Researcher: The surface this binder covers combines a strand with neighbouring helices and loops. It belongs to a FAS1-like dehydratase domain-containing protein from Paenibacillaceae.

The target sequence is: MNKIRFQVQLTTENIVQYAHSIASPLQRIGGAAVAPSTMPVTFWKTADVPWLPLKAAMIHGTQQFTYHAPLMAGMNLNCELSLVAVKHKAGRSGLLMFYTHSLICYHRDKPIAEAETVLIGRGEMI

The starting minibinder, 64 residues long, is: MIERKIEGELEAKSPLQAASQLEFALKEANGDKRPLKITIDIEELSDDGDNIKYKVTVNAVFED

In silico complex, binder last:
Amino acid sequence: MNKIRFQVQLTTENIVQYAHSIASPLQRIGGAAVAPSTMPVTFWKTADVPWLPLKAAMIHGTQQFTYHAPLMAGMNLNCELSLVAVKHKAGRSGLLMFYTHSLICYHRDKPIAEAETVLIGRGEMI
Amino acid sequence: MIERKIEGELEAKSPLQAASQLEFALKEANGDKRPLKITIDIEELSDDGDNIKYKVTVNAVFED
């Protein structure tokens, strides 16, 4: 299965911690903290992702985020993470593997945010 | 739809920190509007143990 589902609770504390970790000023709408644009990359770091055996050794490549509404503190999101493509290229130090992921986050059954993340790792072909 | 691009080389503690710095510059140039879509391309150029140098390209799409 190349898809997993999980829930994310957006809290003010988590949003503030992430914003500080990337040296981003905290943004607010109506007093509620707004997640920085790149925060969805953190939503699946704790998830068990069966197709990425060496996730910690991966390098971030291209990331794309599409928003239908801002992600706000207090929201509970239902998320789906899918592996949608695996490609390889010969690199300077051997084979490079490109893993393209699609993340769709739902708030109250409506898609609110979508992300595409390409992770790059060293791979072996048999 | 209005597409804006910024790119540069900078030192940062992480690729996401580098991206955040350029994204904020782009948003300030566009009246602090929130983008509908953001694409970030990150290339690590060097690593000296304390800071890593990155080449970052940010493309954003804004509502008119």
């Amino acid at each position: 299965m190349n898809k997993i589902r999980f829930q994310v609770q957006l809290t003010t504390e988590n949003i503030v911690q992430y914003a500080h970790s990337i040296a981003s000023p905290l943004q607010r709408i109506g007093g509620a903290a707004v997640a920085p644009s790149t925060m969805p990359v953190t939503f699946w770091k704790t998830a068990d992702v069966p197709w990425l055996p060496l996730k910690a050794a991966m390098i971030h490549g291209t990331q794309q985020f599409t928003y239908h509404a801002p992600l706000m503190a207090g929201m509970n999101l239902n998320c789906e993470l899918s592996l949608v493509a695996v490609k390889h290229k010969a690199g300077r130090s051997g084979l490079l593997m490109f893993y393209t992921h699609s993340l769709i986050c739902y708030h109250r059954d409506k898609p609110i945010a979508e992300a595409e993340t390409v992770l790059i790792g060293r791979g072996e072909m048999i | 739809m209005i597409e804006r691009k910024i790119e540069g080389e900078l030192e940062a503690k992480s690729p996401l920190q580098a991206a955040s710095q350029l994204e904020f510059a782009l948003k300030e140039a566009n009246g602090d509007k929130r983008p509908l879509k953001i694409t970030i391309d990150i290339e690590e150029l060097s690593d000296d143990g304390d800071n890593i140098k990155y080449k970052v390209t940010v493309n954003a799409v804004f509502e008119d």

How do they meet?

Modeller: The binder's second strand pairs with the target's strand, its L36, I38 and I40 forming backbone hydrogen bonds with target Y67, F65 and Q63. Its first helix lies against target Y18, I22, A23 and P25. All structures and binding effects here come from computation, not measurement.

Researcher: What happens with F24->Q and K27->M, both in that helix?

Modeller: The mutant is predicted to bind much more tightly and becomes the working design. Binder Q24 keeps phenylalanine's contact with target P25, and its amide adds a hydrogen bond to the backbone of target A23. Binder residue 27 only grazes target Q27, before and after. The new bond is a plausible cause, though the changes are not separated.

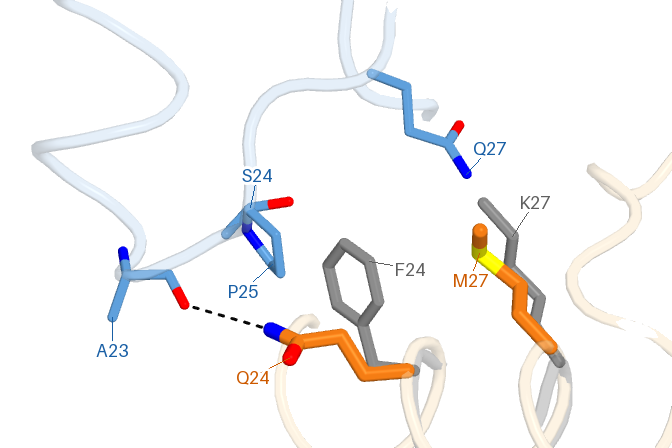
F24->Q and K27->M, with old side chains gray, new ones orange, and target A23, S24, P25 and Q27 blue. Each close-up shows one of several predicted models, with close polar atoms joined by dashes; only those that persist from model to model count as bonds in the text.

Researcher: And L16->P in the helix with I40->V in the strand?

Modeller: Predicted binding is greatly reduced, so neither is kept. Binder P16 retains leucine's contact with target T38 and adds target I22, but binder V40 loses the backbone pairing with target Q63. Hydrogen bonds from binder S20 and D41 also disappear. Proline may distort the helix, or the smaller valine may seat the strand poorly.

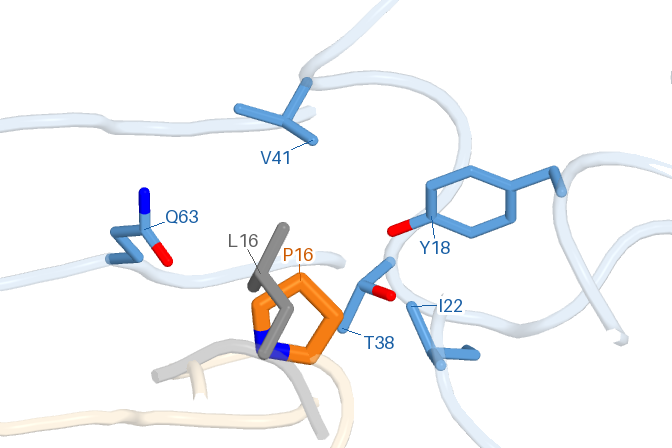
L16->P beside target Y18, I22, T38, V41 and Q63.

Researcher: What about Q24->M with the loop change D32->S?

Modeller: This mutant is predicted to bind more weakly and is dropped. Methionine still rests on target P25 but cannot replace glutamine's hydrogen bond to the target A23 backbone, which suggests that bond is useful here. Serine also gives up aspartate's faint contact with target Q27, so either change could contribute.

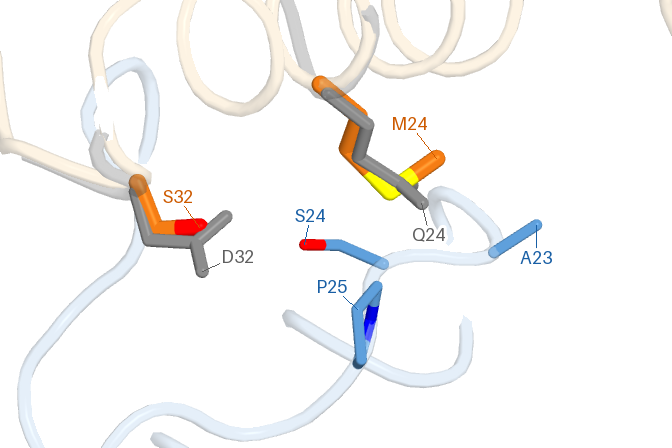
Q24->M and D32->S, with target A23, S24 and P25.

Researcher: How do L16->M, R34->Q and L36->I fare together?

Modeller: They are predicted to stabilize the complex, and all enter the working design. Methionine lies against target T38 as leucine does, and isoleucine preserves the pairing with target Y67. In the binder's loop, Q34 keeps arginine's bond to the target A35 backbone but releases target Q27 and V34, while binder D32 gains a backbone hydrogen bond with target Q27. The loop may sit better, but no single change can take the credit.

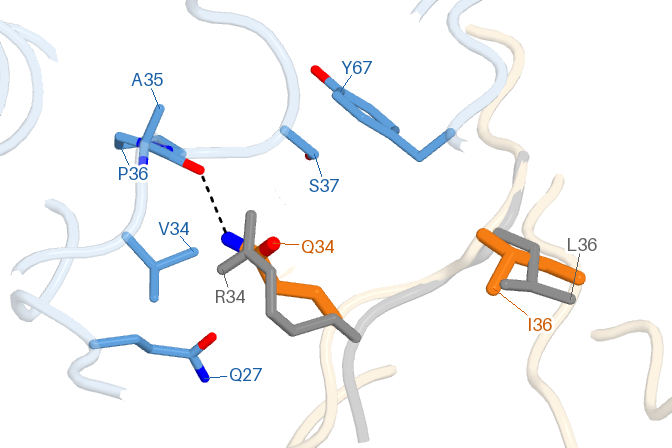
R34->Q and L36->I among target Q27, V34, A35, P36, S37 and Y67.

Researcher: What does S20->F in the helix do alongside D32->L?

Modeller: Predicted binding is reduced, and the working design stands. Phenylalanine touches target I22 and S24 but lacks the hydroxyl that bonds serine to the I22 backbone. Binder L32 loses the link to target Q27, and binder Q24 and Q34 lose their hydrogen bonds. Extra packing by binder M16 apparently does not compensate.

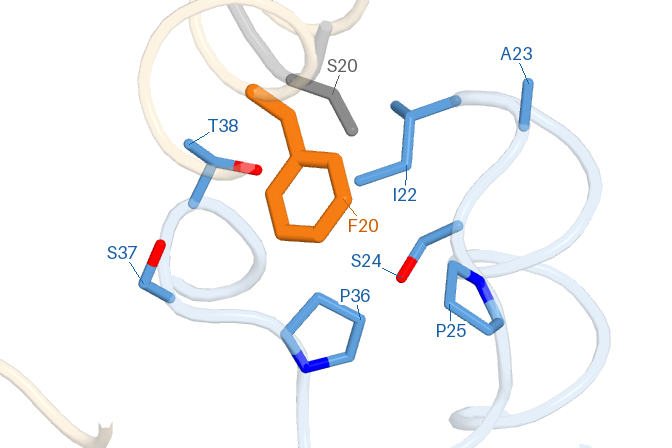
S20->F near target I22, A23, S24, P25 and T38.

Researcher: And I36->Y with I40->H, both on the strand?

Modeller: The pair is predicted to destabilize the complex severely and is discarded. Both positions keep their backbone pairing, tyrosine adds contact with target T66, and histidine bonds to target Q63 and touches F65. However, binder D32, Q34 and D41 lose hydrogen bonds. Perhaps the rings fit only at the expense of neighbouring contacts.

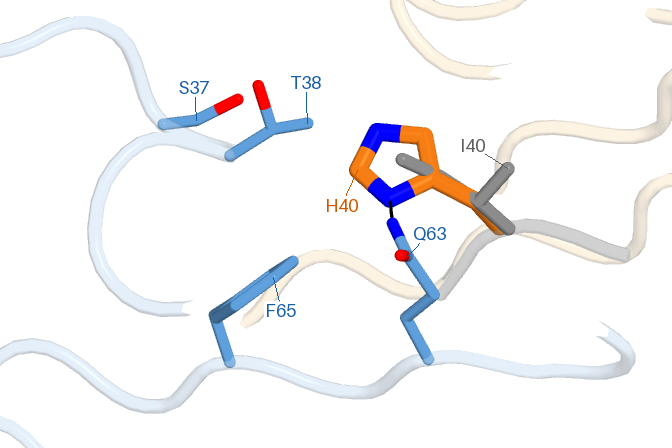
I40->H with target S37, T38, Q63 and F65.

Researcher: What about T39->I alone?

Modeller: Predicted binding is essentially unchanged, so threonine stays. On the binder's strand, it both touches and hydrogen-bonds to target Q64, whereas isoleucine only touches it. That bond seems dispensable, or the larger nonpolar surface offsets its loss.

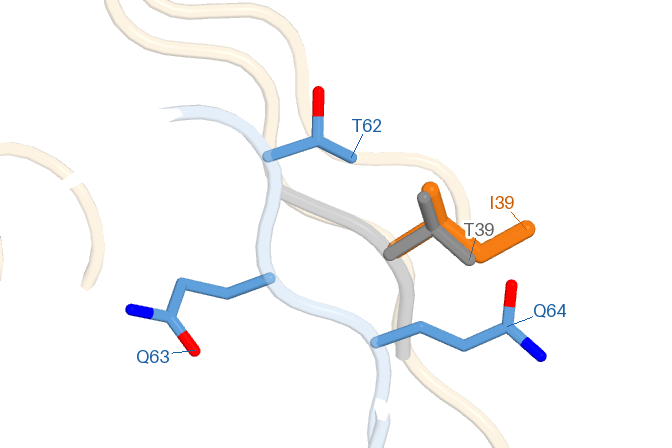
T39->I opposite target T62, Q63 and Q64.

Researcher: And its neighbour, I38->L?

Modeller: This mutant is predicted to bind more tightly and becomes the working design. Both residues pair with the backbone of target F65 and pack against that residue. Elsewhere, binder M16 gains contact with target V41, while binder T39 stops packing against target Q64. Leucine branches farther from the backbone, which may suit the space beside target F65, though its own contacts do not explain the gain.

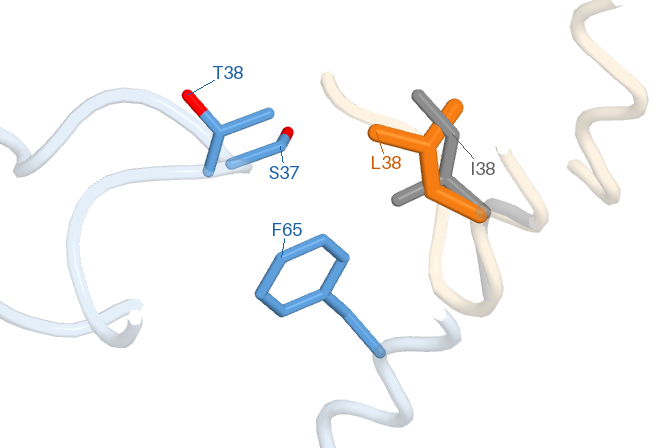
I38->L beside target S37, T38 and F65.

Researcher: What follows from Q17->L in the helix and K37->D in the strand?

Modeller: Predicted binding falls sharply, and neither is retained. Leucine keeps glutamine's contact with target I22 but loses target A23. Aspartate reverses the charge and trades lysine's packing against target Q64 for a hydrogen bond to target H68. The binder shifts, and its D32 and Q34 lose their bonds, so the new contacts may reflect a poorer placement.

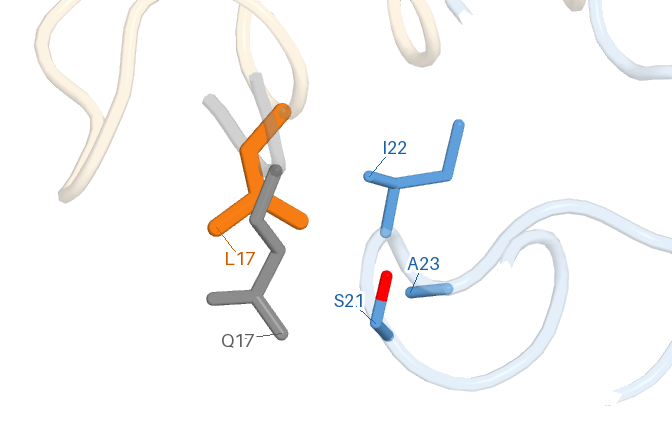
Q17->L near target S21, I22 and A23.

Researcher: How about M16->Y with S20->N?

Modeller: The mutant is predicted to bind far more weakly and is set aside. Tyrosine keeps methionine's contacts with target T38 and V41, reaches target I22 and bonds to target Q63. Asparagine bonds to target S24 instead of the I22 backbone. The binder moves, breaking hydrogen bonds at its Q24, D32 and Q34. The bulky ring may displace the helix, but that is an inference from a paired change.

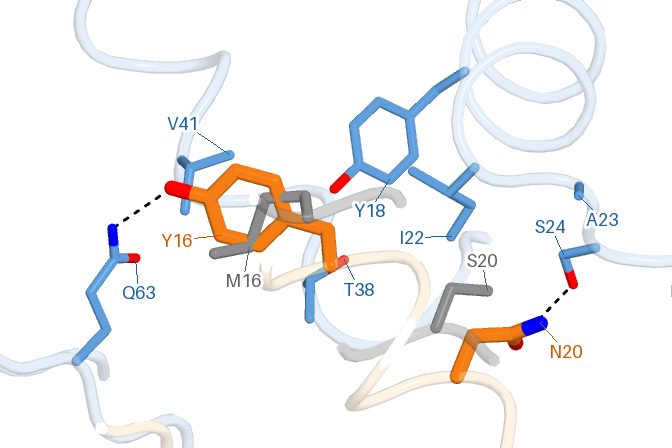
M16->Y and S20->N among target I22, S24, T38, V41 and Q63.

Researcher: And E23->M in the helix with K37->I?

Modeller: These are predicted to destabilize the complex, so both are left out. Methionine loses glutamate's hydrogen bond to target S37, and isoleucine only brushes target Q64, where lysine packs. Binder Q34 switches its bond from target A35 to S37. A polar partner for target S37 and lysine's reach may both matter.

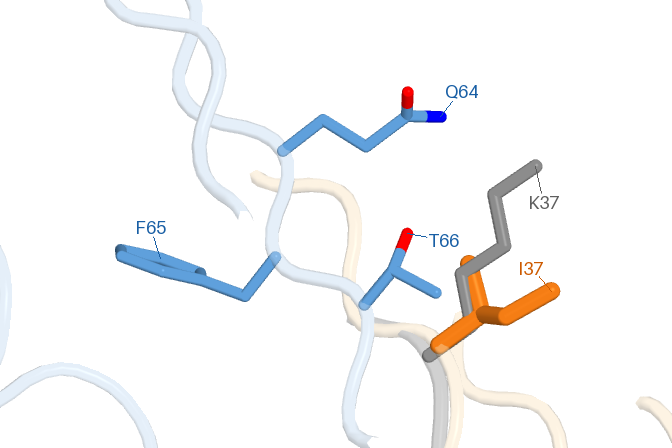
K37->I opposite target Q64, F65 and T66.

Researcher: What if S20->N comes with I42->P, farther along the strand?

Modeller: Predicted binding is improved, and both join the working design. Asparagine now keeps serine's packing and backbone bond at target I22 while also touching and bonding to target S24, as an amide's separate donor and acceptor allow. Proline settles against target G61, which isoleucine hardly reaches. Binder D41 gains packing against target T62, though binder Q24 loses its bond to target A23. Either change could supply the benefit.

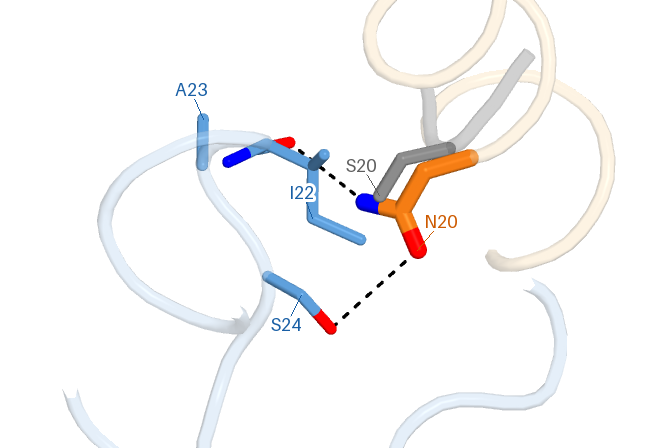
S20->N beside target I22, A23 and S24.

Researcher: What about M16->L with I40->S?

Modeller: Predicted binding is drastically reduced, and the mutant is dropped. Beforehand, binder M16 touches target T38, V41, H60 and Q63, and binder I40 pairs with that Q63. Afterwards the binder cannot be placed reliably, so its contacts are unknown. Earlier designs accommodate L16, which points tentatively to the small, polar serine.

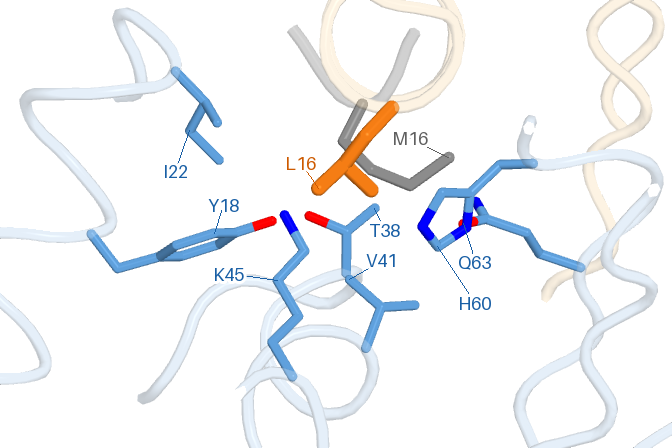
M16->L with target Y18, I22, T38, V41, H60 and Q63.

Researcher: And I36->A by itself?

Modeller: Predicted binding stays about the same, and isoleucine remains. Alanine makes the same backbone bond with target Y67, suggesting that the main chain does most of the work here.

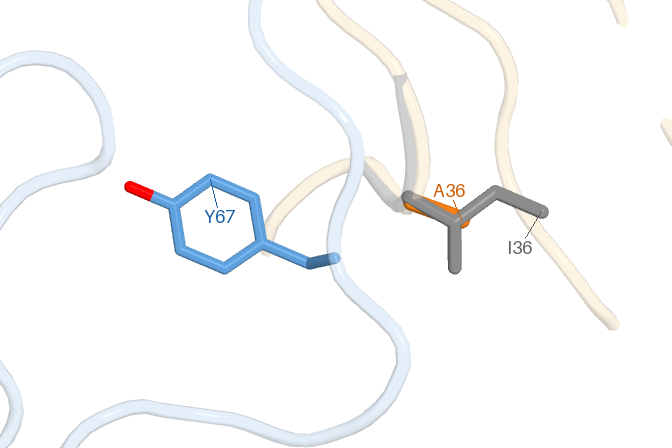
I36->A beside target Y67.

Researcher: What do A29->G in the binder's helix and E63->A near its C-terminus do?

Modeller: They leave predicted binding much as it is and are not adopted. Neither position has a lasting contact with the target before or after, which fits that result.

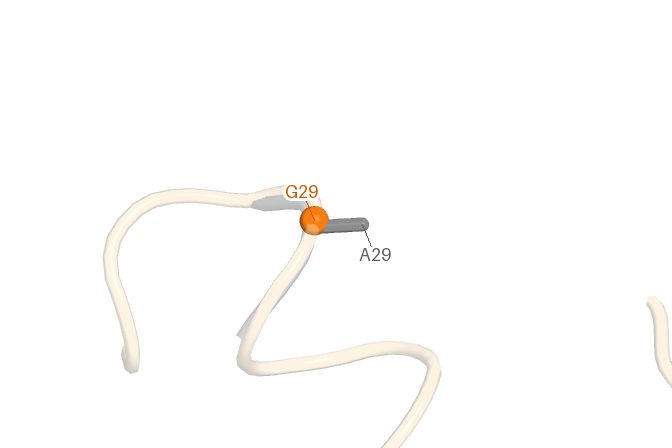
A29->G, with no target residue near enough to be drawn.

Researcher: How does N20->E fare with L38->V?

Modeller: The pair is predicted to destabilize the complex greatly and is rejected. Glutamate bonds to target Y18 in place of asparagine's partners, target I22 and S24. A charged carboxylate cannot donate to a backbone carbonyl, which may be part of the cost. Valine retains leucine's contacts with target F65, but binder Q17 leaves target I22, and binder D32 and Q34 lose their bonds.

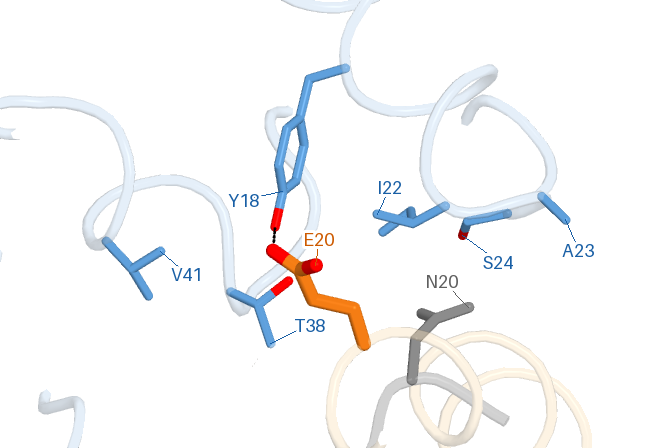
N20->E among target Y18, I22, S24 and T38.

Researcher: And N20->Q with T39->L?

Modeller: This mutant is predicted to bind more weakly, so the working design holds. Glutamine still touches target I22 and S24 but bonds to neither, perhaps because its extra carbon misplaces the amide. Leucine rests against target Q64, which threonine now only skims, but its separate effect is unknown.

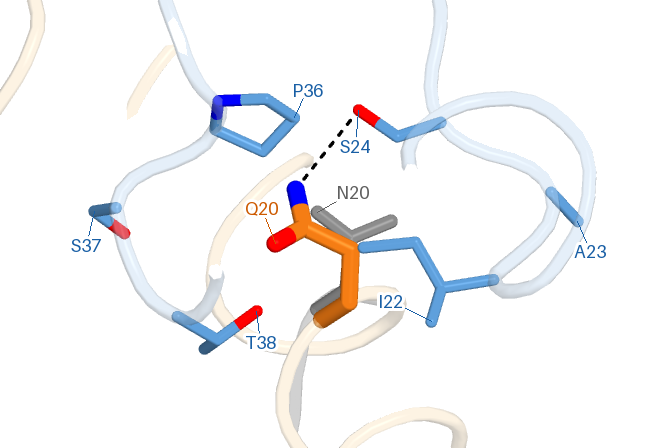
N20->Q near target I22, A23, S24 and P36.

Researcher: What about N20->Y with the strand change D41->P?

Modeller: Predicted binding is much reduced, and neither is kept. Tyrosine spreads over target I22, S24, P36 and T38 without asparagine's hydrogen bonds. Proline largely loses aspartate's contact with target T62, which binder P42 picks up, and binder Q24 leaves target P25. Lost bonds and a strand strained by adjacent prolines are both possible causes.

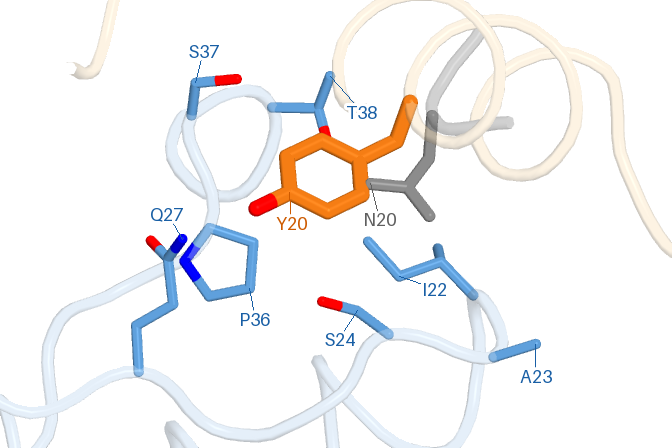
N20->Y with target I22, S24, P36 and T38.

Researcher: Which design comes out best, and what does this target want?

Modeller: The best carries L16->M, S20->N, F24->Q, K27->M, R34->Q, L36->I, I38->L and I42->P. It is predicted to bind much more tightly than the start, with a confidently modelled interface.

Its sequence is: MIERKIEGELEAKSPMQAANQLEQALMEANGDKQPIKLTIDPEELSDDGDNIKYKVTVNAVFED

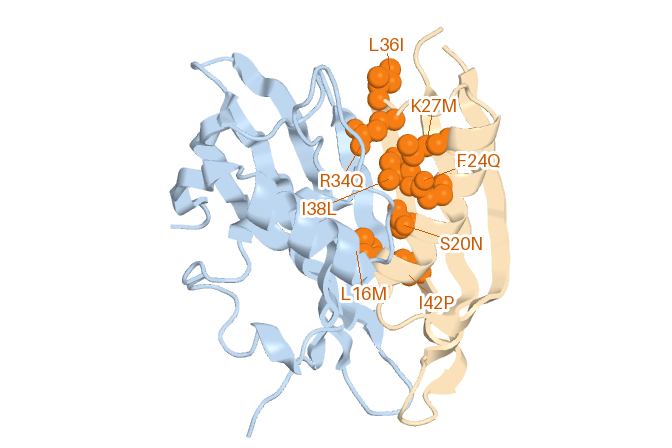
The final complex, with the target pale blue, the binder pale orange, and side chains differing from the start as orange spheres.

Modeller: The predictions favor a binder strand whose positions 36, 38 and 40 pair with target Y67, F65 and Q63. Leucine at 38 is the only gain isolated by a single change. Position 36 tolerates alanine and 39 tolerates isoleucine, while every mutant replacing binder I40 fares far worse, always alongside another change. Binder D41 and P42 extend the packing to target T62 and G61.

On the binder's helix, they favor a flexible, nonpolar methionine at 16 against target T38, V41, H60 and Q63, and a short hydrogen-bond donor at 20 for the target I22 backbone, with asparagine also reaching target S24. Polar side chains complete the interface: binder Q17 against target I22 and A23, binder E23 bonded to target S37, and binder Q24 against target P25.

They argue against rings at binder positions 16 and 40, long or bulky residues at 20, and changes that detach the binder's loop residues D32 and Q34 from target Q27 and A35. These cautions come from combined changes, but in several of those mutants, added local contacts accompany lost hydrogen bonds elsewhere and weaker predicted binding.